The site on this succinate dehydrogenase from Sulfitobacter sp. JL08 posed a mixed chemical problem: a binder had to cover a largely hydrophobic helical face while accommodating the acidic side chains around it. The binder was a nanobody, numbered here sequentially rather than by an antibody scheme. All structures and outcomes came from prediction and may not reflect real binding.

Target sequence: MIAVFGGGLASGVYAQSFESGTRLPVNSVSGSQFEVIEEGSVGSPQVWCAAATYSNDVLGQYAKTELTVISPRGPSVTSPGRKGVVFSTDTTGLDVVPRAANSATTDIAGVTFAVSMALTFCDEEGEVN

Starting nanobody: EVKLVESGGGLVQPGGSLRLSCAASGSTGRVKLMGWYRQTPGKQRDLVADILLDGRAFYGDSVKGRFTISRDNTKNTVYLQMNSLKPEDTAVYYCYGAGGFGLEYWGQGTQVTVSS

In silico complex, binder last:
């Protein structure tokens, strides 16, 4: 656990909540890896939306960038007591094999979408059925 | 199926302006992102600009400040206003659409040539 992110309650490091209709904390894990933290009753499309927004706004990675689930939805690695999903913009050297999906799932390691595609999930406001 | 049809390309002098249009037809409810890529011979397609349904726009570094993308959701049409054109903007411009969790759609391309 990085004590700095806890002290950032007054600073801006993890306060990078994204205004895609969902404001979720995003914590850096390492270079290209970060964790989206679930708050409230958000669905998996909003988690992908936050990840893509962070990639674009914070990492400056949009064109030619793909997001991959590294650690599926589960106990957070950066915010104990919460649930999170770890994404990466670069899977080089990782044991995760990128894979396609036809849904915005956060339950399967390797699921990959282009940042631009994941931003389209921001409009998927928890559709019923 | 989605069909994308571009218009507005052509020849223009450096410093001039052009406006590209792209209309989507067919199953357009799946087209959440629309935009433009461009390609010069021997190179990969590069992002020019794209825009989400809610109006958030994204631009390639070389066109920021000079190009403006907009969309009319009632017509399923995206527009690219290109100002202060330079010879390096010469390319085939392709309309692009995305949505439906991995579905991508491309237009046929329209030539833009910036030359004195």
């Amino acid at each position: 656990m990085i004590a700095v992110f806890g002290g950032g309650l007054a600073s801006g490091v993890y306060a990078q909540s994204f205004e895609s209709g969902t404001r979720l904390p995003v914590n850096s894990v390492s270079g290209s890896q970060f964790e989206v933290i679930e708050e409230g009753s958000v669905g998996s499309p909003q988690v992908w939306c936050a990840a893509a927004t962070y990639s674009n706004d914070v990492l400056g990675q949009y064109a030619k960038t793909e997001l991959t689930v590294i650690s599926p939805r589960g106990p957070s690695v950066t915010s104990p007591g919460r649930k999170g999903v770890v994404f990466s913009t670069d899977t080089t050297g990782l044991d995760v094999v990128p894979r396609a999906a036809n849904s915005a799932t956060t339950d399967i390691a390797g699921v990959t979408f282009a940042v631009s595609m994941a931003l389209t999930f921001c409009d998927e406001e928890g559709e019923v059925n | 199926e989605v069909k994308l049809v571009e218009s507005g390309g052509g020849l223009v002098q450096p410093g001039g302006s052009l406006r590209l249009s792209c209309a989507a037809s067919g199953s357009t409810g799946r087209v959440k992102l629309m935009g433009w890529y461009r390609q010069t011979p021997g190179k990969q397609r590069d992002l020019v600009a794209d825009i989400l349904l809610d109006g958030r726009a994204f631009y390639g570094d070389s066109v920021k400040g000079r190009f403006t993308i907009s969309r009319d959701n009632t017509k399923n049409t995206v527009y690219l206003q290109m100002n202060s054109l330079k010879p390096e903007d010469t390319a085939v411009y392709y309309c692009y659409g995305a949505g439906g969790f991995g579905l991508e759609y491309w237009g046929q391309g329209t030539q833009v040539t910036v030359s004195s």

At the start, the binder's L33, A98 and L52 lay along the target helix bearing S116, M117, L119 and T120. Its L47, D50 and F58 surrounded target Y62, and its F101 rested against target F121 and the loop at S103. Binder K32 and D46 formed salt bridges with target E124 and K64, respectively. Each candidate was made from, and compared with, the best design so far.

The first candidate, D54N + F58I, looked like a large downgrade in silico. In CDR2, D54 had sat near the like-charged target D123, while F58 had covered target N56, Y62 and L119. The amide removed a charge and isoleucine removed a ring, but the variant could not be placed reliably, so neither effect could be traced.

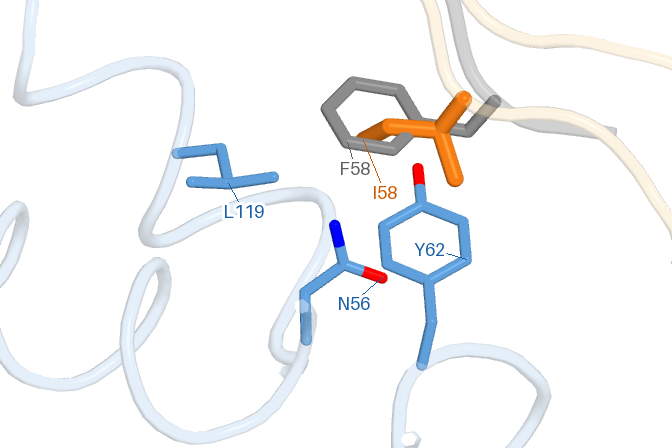
F58I beside target N56, Y62 and L119, with the old side chain gray, the new one orange and target residues blue. Dashes in these pictures mark polar contacts in a single prediction; the text goes by what most predictions agree on, which may be fewer bonds.

D54N + A98L was predicted to make the binder hold much less tightly. The small A98 of CDR3 had touched target M117. Leucine offered more hydrophobic surface, but no dependable complex emerged to show where it went.

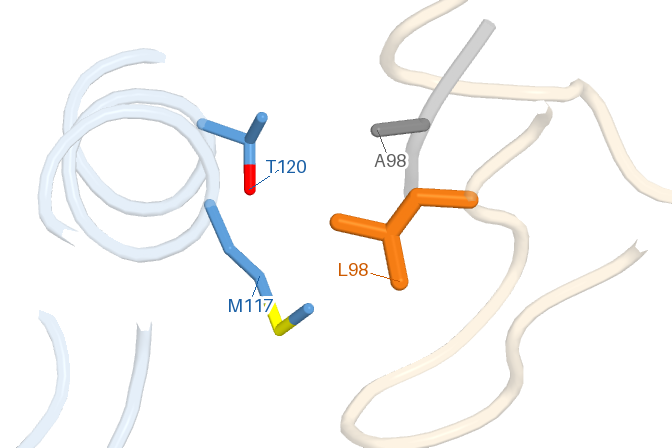
A98L with target M117 and T120.

For L33I + D54N, the predicted call was reduced binding. L33 in CDR1 had leaned on target S116, and isoleucine moved its branch point closer to the backbone. The binding mode was again uncertain, and the starting design stayed in place.

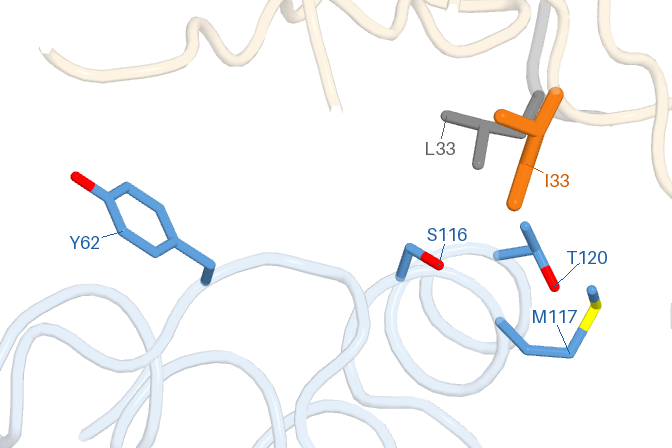
L33I with target Y62, S116, M117 and T120.

L52Y + Y96H came out of modelling as an upgrade. Like the leucine before it, Y52 lay against target L119 and T120, but it added hydrogen bonds to target Y62 and the backbone of S116. In CDR3, Y96 had only grazed target S116 and H96 made no lasting contact, while binder F58 lost touch with target L119. The tyrosine's mix of ring and hydroxyl was the likelier source of the gain, though it was not tested alone. Both replacements were carried forward.

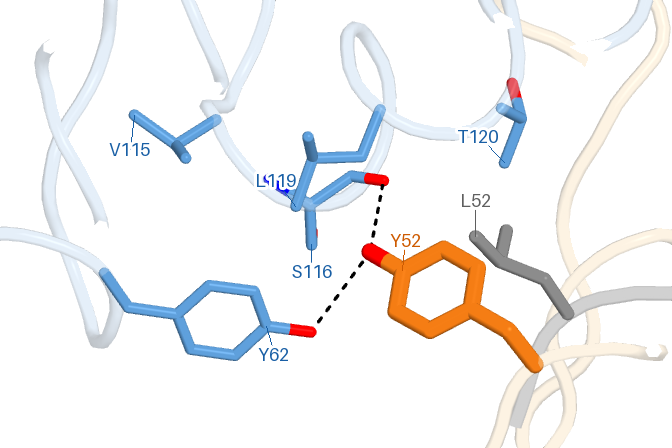
L52Y with target Y62, V115, S116, L119 and T120.

G55M + G102E + E104D was expected to loosen binding greatly. Position 55 stayed clear of the target either way. G102 had brushed target F113 and M117, which E102 no longer did, and D104 skimmed M117 just as E104 had. Binder F101 even gained target N102. These small shifts did not explain so large a loss.

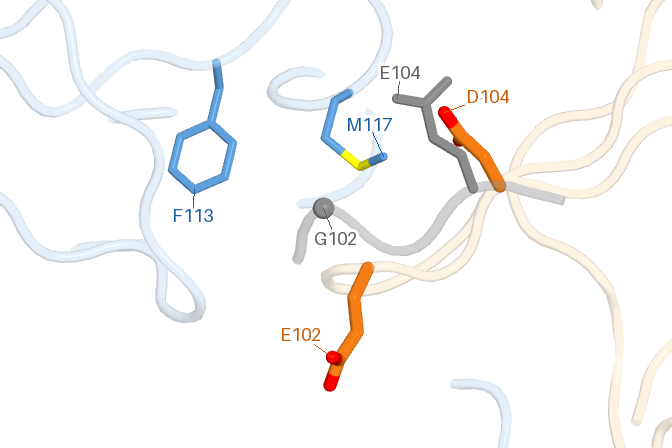
G102E and E104D with target F113 and M117.

The prediction for Y52M + G99E + E104L was sharply reduced binding, with no trustworthy placement. Methionine could not reproduce the hydroxyl bonding of Y52. In CDR3, G99 had lightly touched target M117 and T120, and E104 had grazed M117. A glutamate at 99 may have fitted poorly there, but the causes could not be separated.

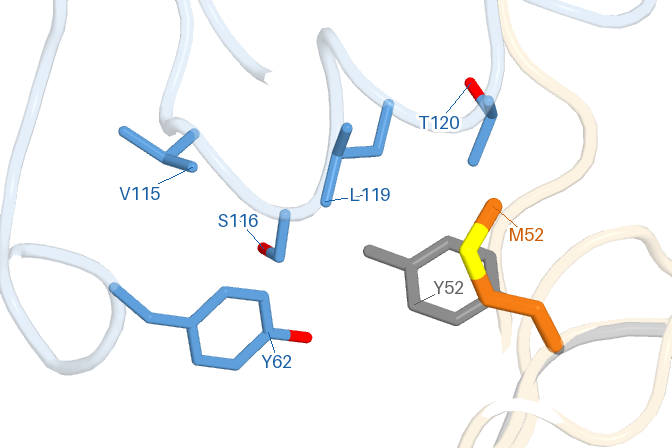
Y52M laid onto the earlier design's pose, with target Y62, V115, S116, L119 and T120.

In silico, D54N + F58I + A98L looked like an upgrade. In the best design so far, D54 had rested on target F18, close to the negative charge of E19. N54 instead lay against E19 and hydrogen-bonded to target D123, as a neutral amide can among acids. I58 kept target Y62 but gave up N56, and L98 stayed on M117. Binder L47 picked up target A63, and F101 exchanged target E124 for N102 and F113.

All three replacements were kept. Each had appeared in a losing pair on the starting design, so their value apparently depended on being combined, on the presence of Y52 and H96, or on both.

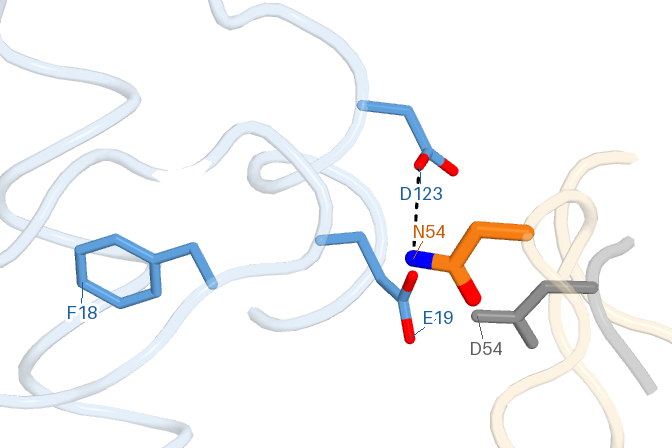
D54N with target F18, E19 and D123.

Y52L + F101D made the modelled binder stick far less tightly. L52 kept target L119 and T120 but lost the tyrosine's hydrogen bonds, and binder N54 left target E19. F101 had nestled among target N102, S103, F113, M117 and F121, whereas D101 held none of them steadily. A short, charged side chain was probably a poor match for that largely nonpolar patch.

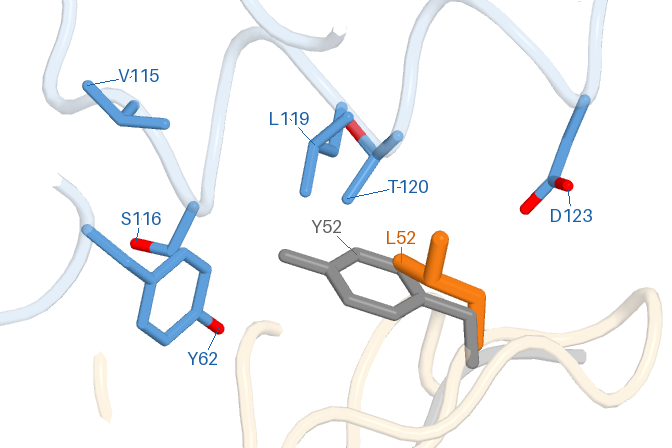
Y52L with target Y62, V115, S116, L119, T120 and D123.

R30I + L33I + G102L drew a prediction of much weaker binding. Of the original residues, only L33 had a steady partner, target S116. The variant had no reliable bound structure, leaving the loss unexplained.

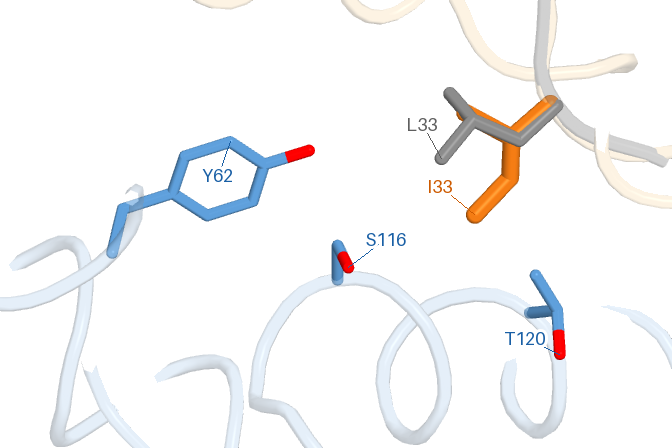
L33I laid onto the earlier design's pose, with target Y62, S116 and T120.

D50I + N54D registered as a large computed downgrade, also without a credible complex. D50 in CDR2 had hydrogen-bonded to target Y62, which an isoleucine side chain cannot do. D54 restored a negative charge where the amide had met target E19 and D123. Either could have contributed.

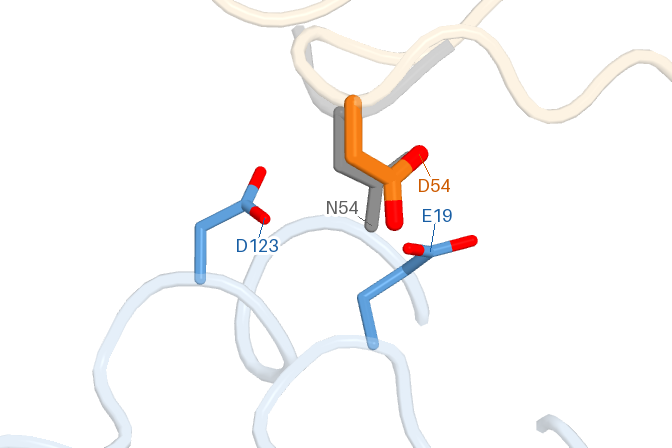
N54D laid onto the earlier design's pose, with target E19 and D123.

With L33I + Y52L + G99S, the binder was expected to hold less tightly. I33 added target T120 to S116, binder L98 gained both, and position 99 still had no steady partner. However, L52 merely brushed target L119, the tyrosine's hydrogen bonds were gone, and binder N54 lost target E19. The extra packing seemingly did not make up for the loosened CDR2.

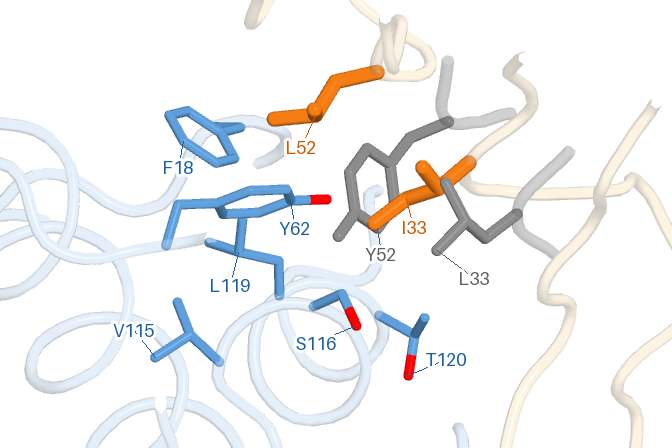
Y52L and L33I with target F18, Y62, V115, S116, L119 and T120.

The predicted call on L33F + N54H was a steep fall in binding. Rings replaced both the leucine on target S116 and the amide by target E19 and D123. Crowding was plausible, but the placement was too uncertain to show it.

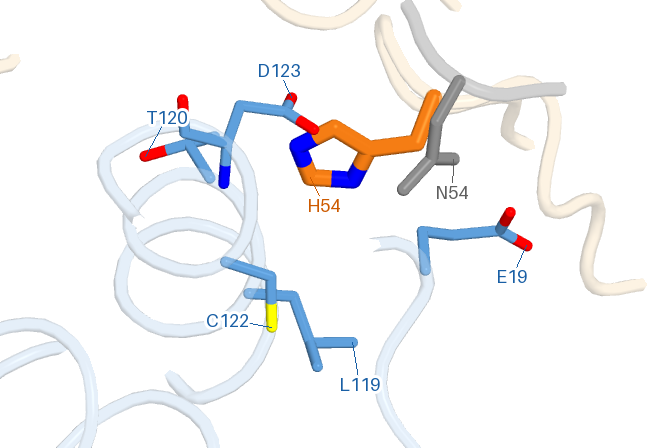
N54H laid onto the earlier design's pose, with target E19, L119, T120, C122 and D123.

D50W + R56V + L98Y looked like a large downgrade in the model. Tryptophan replaced the small acid bonded to target Y62, valine replaced a CDR2 arginine that had grazed target T53 and L119, and tyrosine replaced the leucine on target M117. The added bulk may have been hard to accommodate, though no well-defined complex confirmed this.

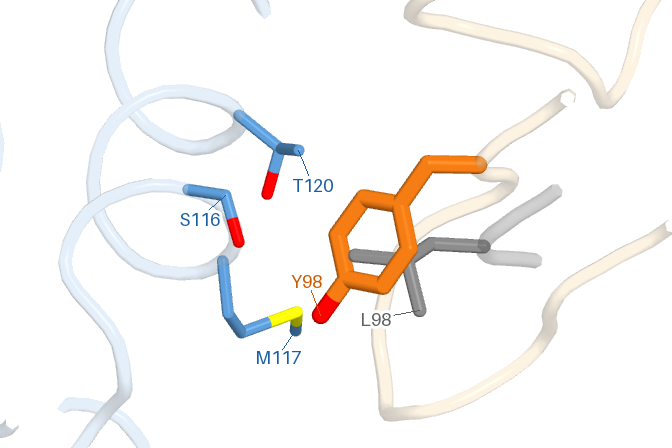
L98Y with target S116, M117 and T120.

I58F + L98F was predicted to weaken the binder's hold. F58 reached target N56 and L119 as well as Y62, and F98 added target T120 to M117, while binder N54 lost target E19. The larger rings touched more of the target without helping, and the contacts did not clearly show why.

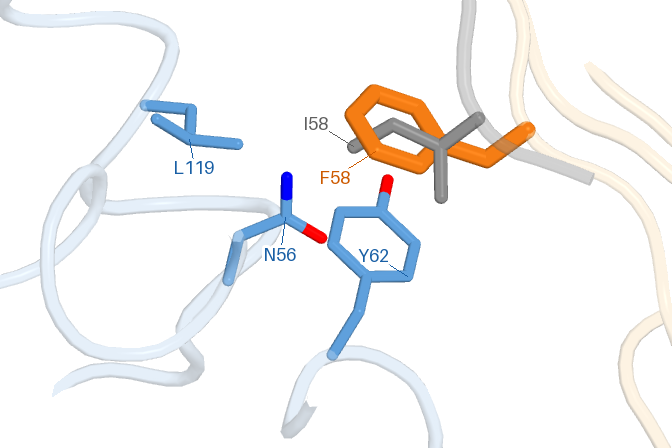
I58F with target N56, Y62 and L119.

For L33I + Y52L + F101Y, the prediction was reduced binding. I33 moved from target S116 to L119 and T120, and binder L98 gained S116 and T120, but L52 made no lasting contact. Y101 kept target N102, S103 and F121 while losing F113 and M117. The loss plausibly reflected poorer anchoring at 52, at 101, or at both.

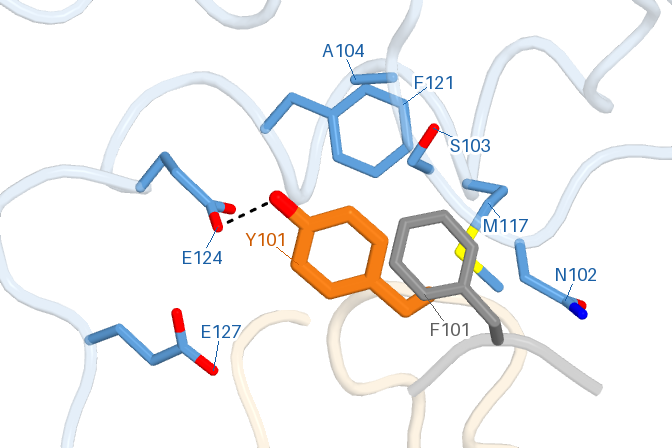
F101Y with target N102, S103, A104, M117, F121, E124 and E127.

The best design overall carried L52Y + D54N + F58I + Y96H + A98L. It was predicted to bind far better than the start, with a confidently modelled interface.

Final sequence: EVKLVESGGGLVQPGGSLRLSCAASGSTGRVKLMGWYRQTPGKQRDLVADIYLNGRAIYGDSVKGRFTISRDNTKNTVYLQMNSLKPEDTAVYYCHGLGGFGLEYWGQGTQVTVSS

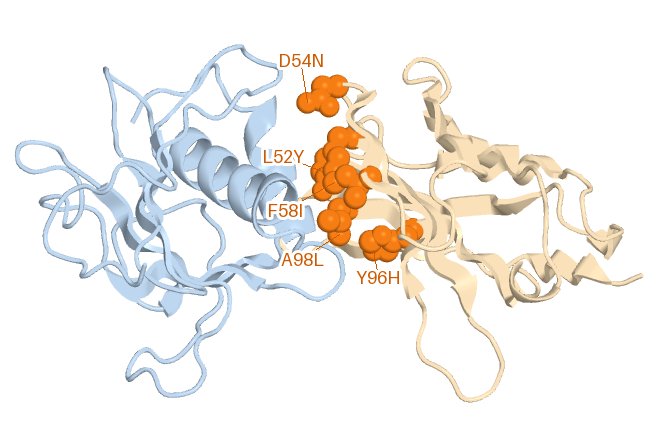
The final complex, with the target pale blue, the binder pale orange and the side chains that differ from the start as orange spheres.

The predictions favored a binder that gripped target Y62 and the helix from S116 to D123 with both packing and hydrogen bonds. They favored tyrosine at binder position 52, bridging Y62 and the helix, with aspartate at 50 also bonding to Y62. Position 101 did best as phenylalanine against target F113, M117 and F121. Once Y52 and H96 were present, the preferred combination was a neutral amide at 54 beside the target's acids, isoleucine at 58 on Y62 and leucine at 98 on M117. Binder K32, L33 and L47 completed the interface.

Since replacements always came in groups, the warnings applied to combinations. The predictions disfavored those that removed the tyrosine at 52, put an acid at 101 or back at 54, made 50 hydrophobic, or placed aromatic rings at 33, 54 or 98.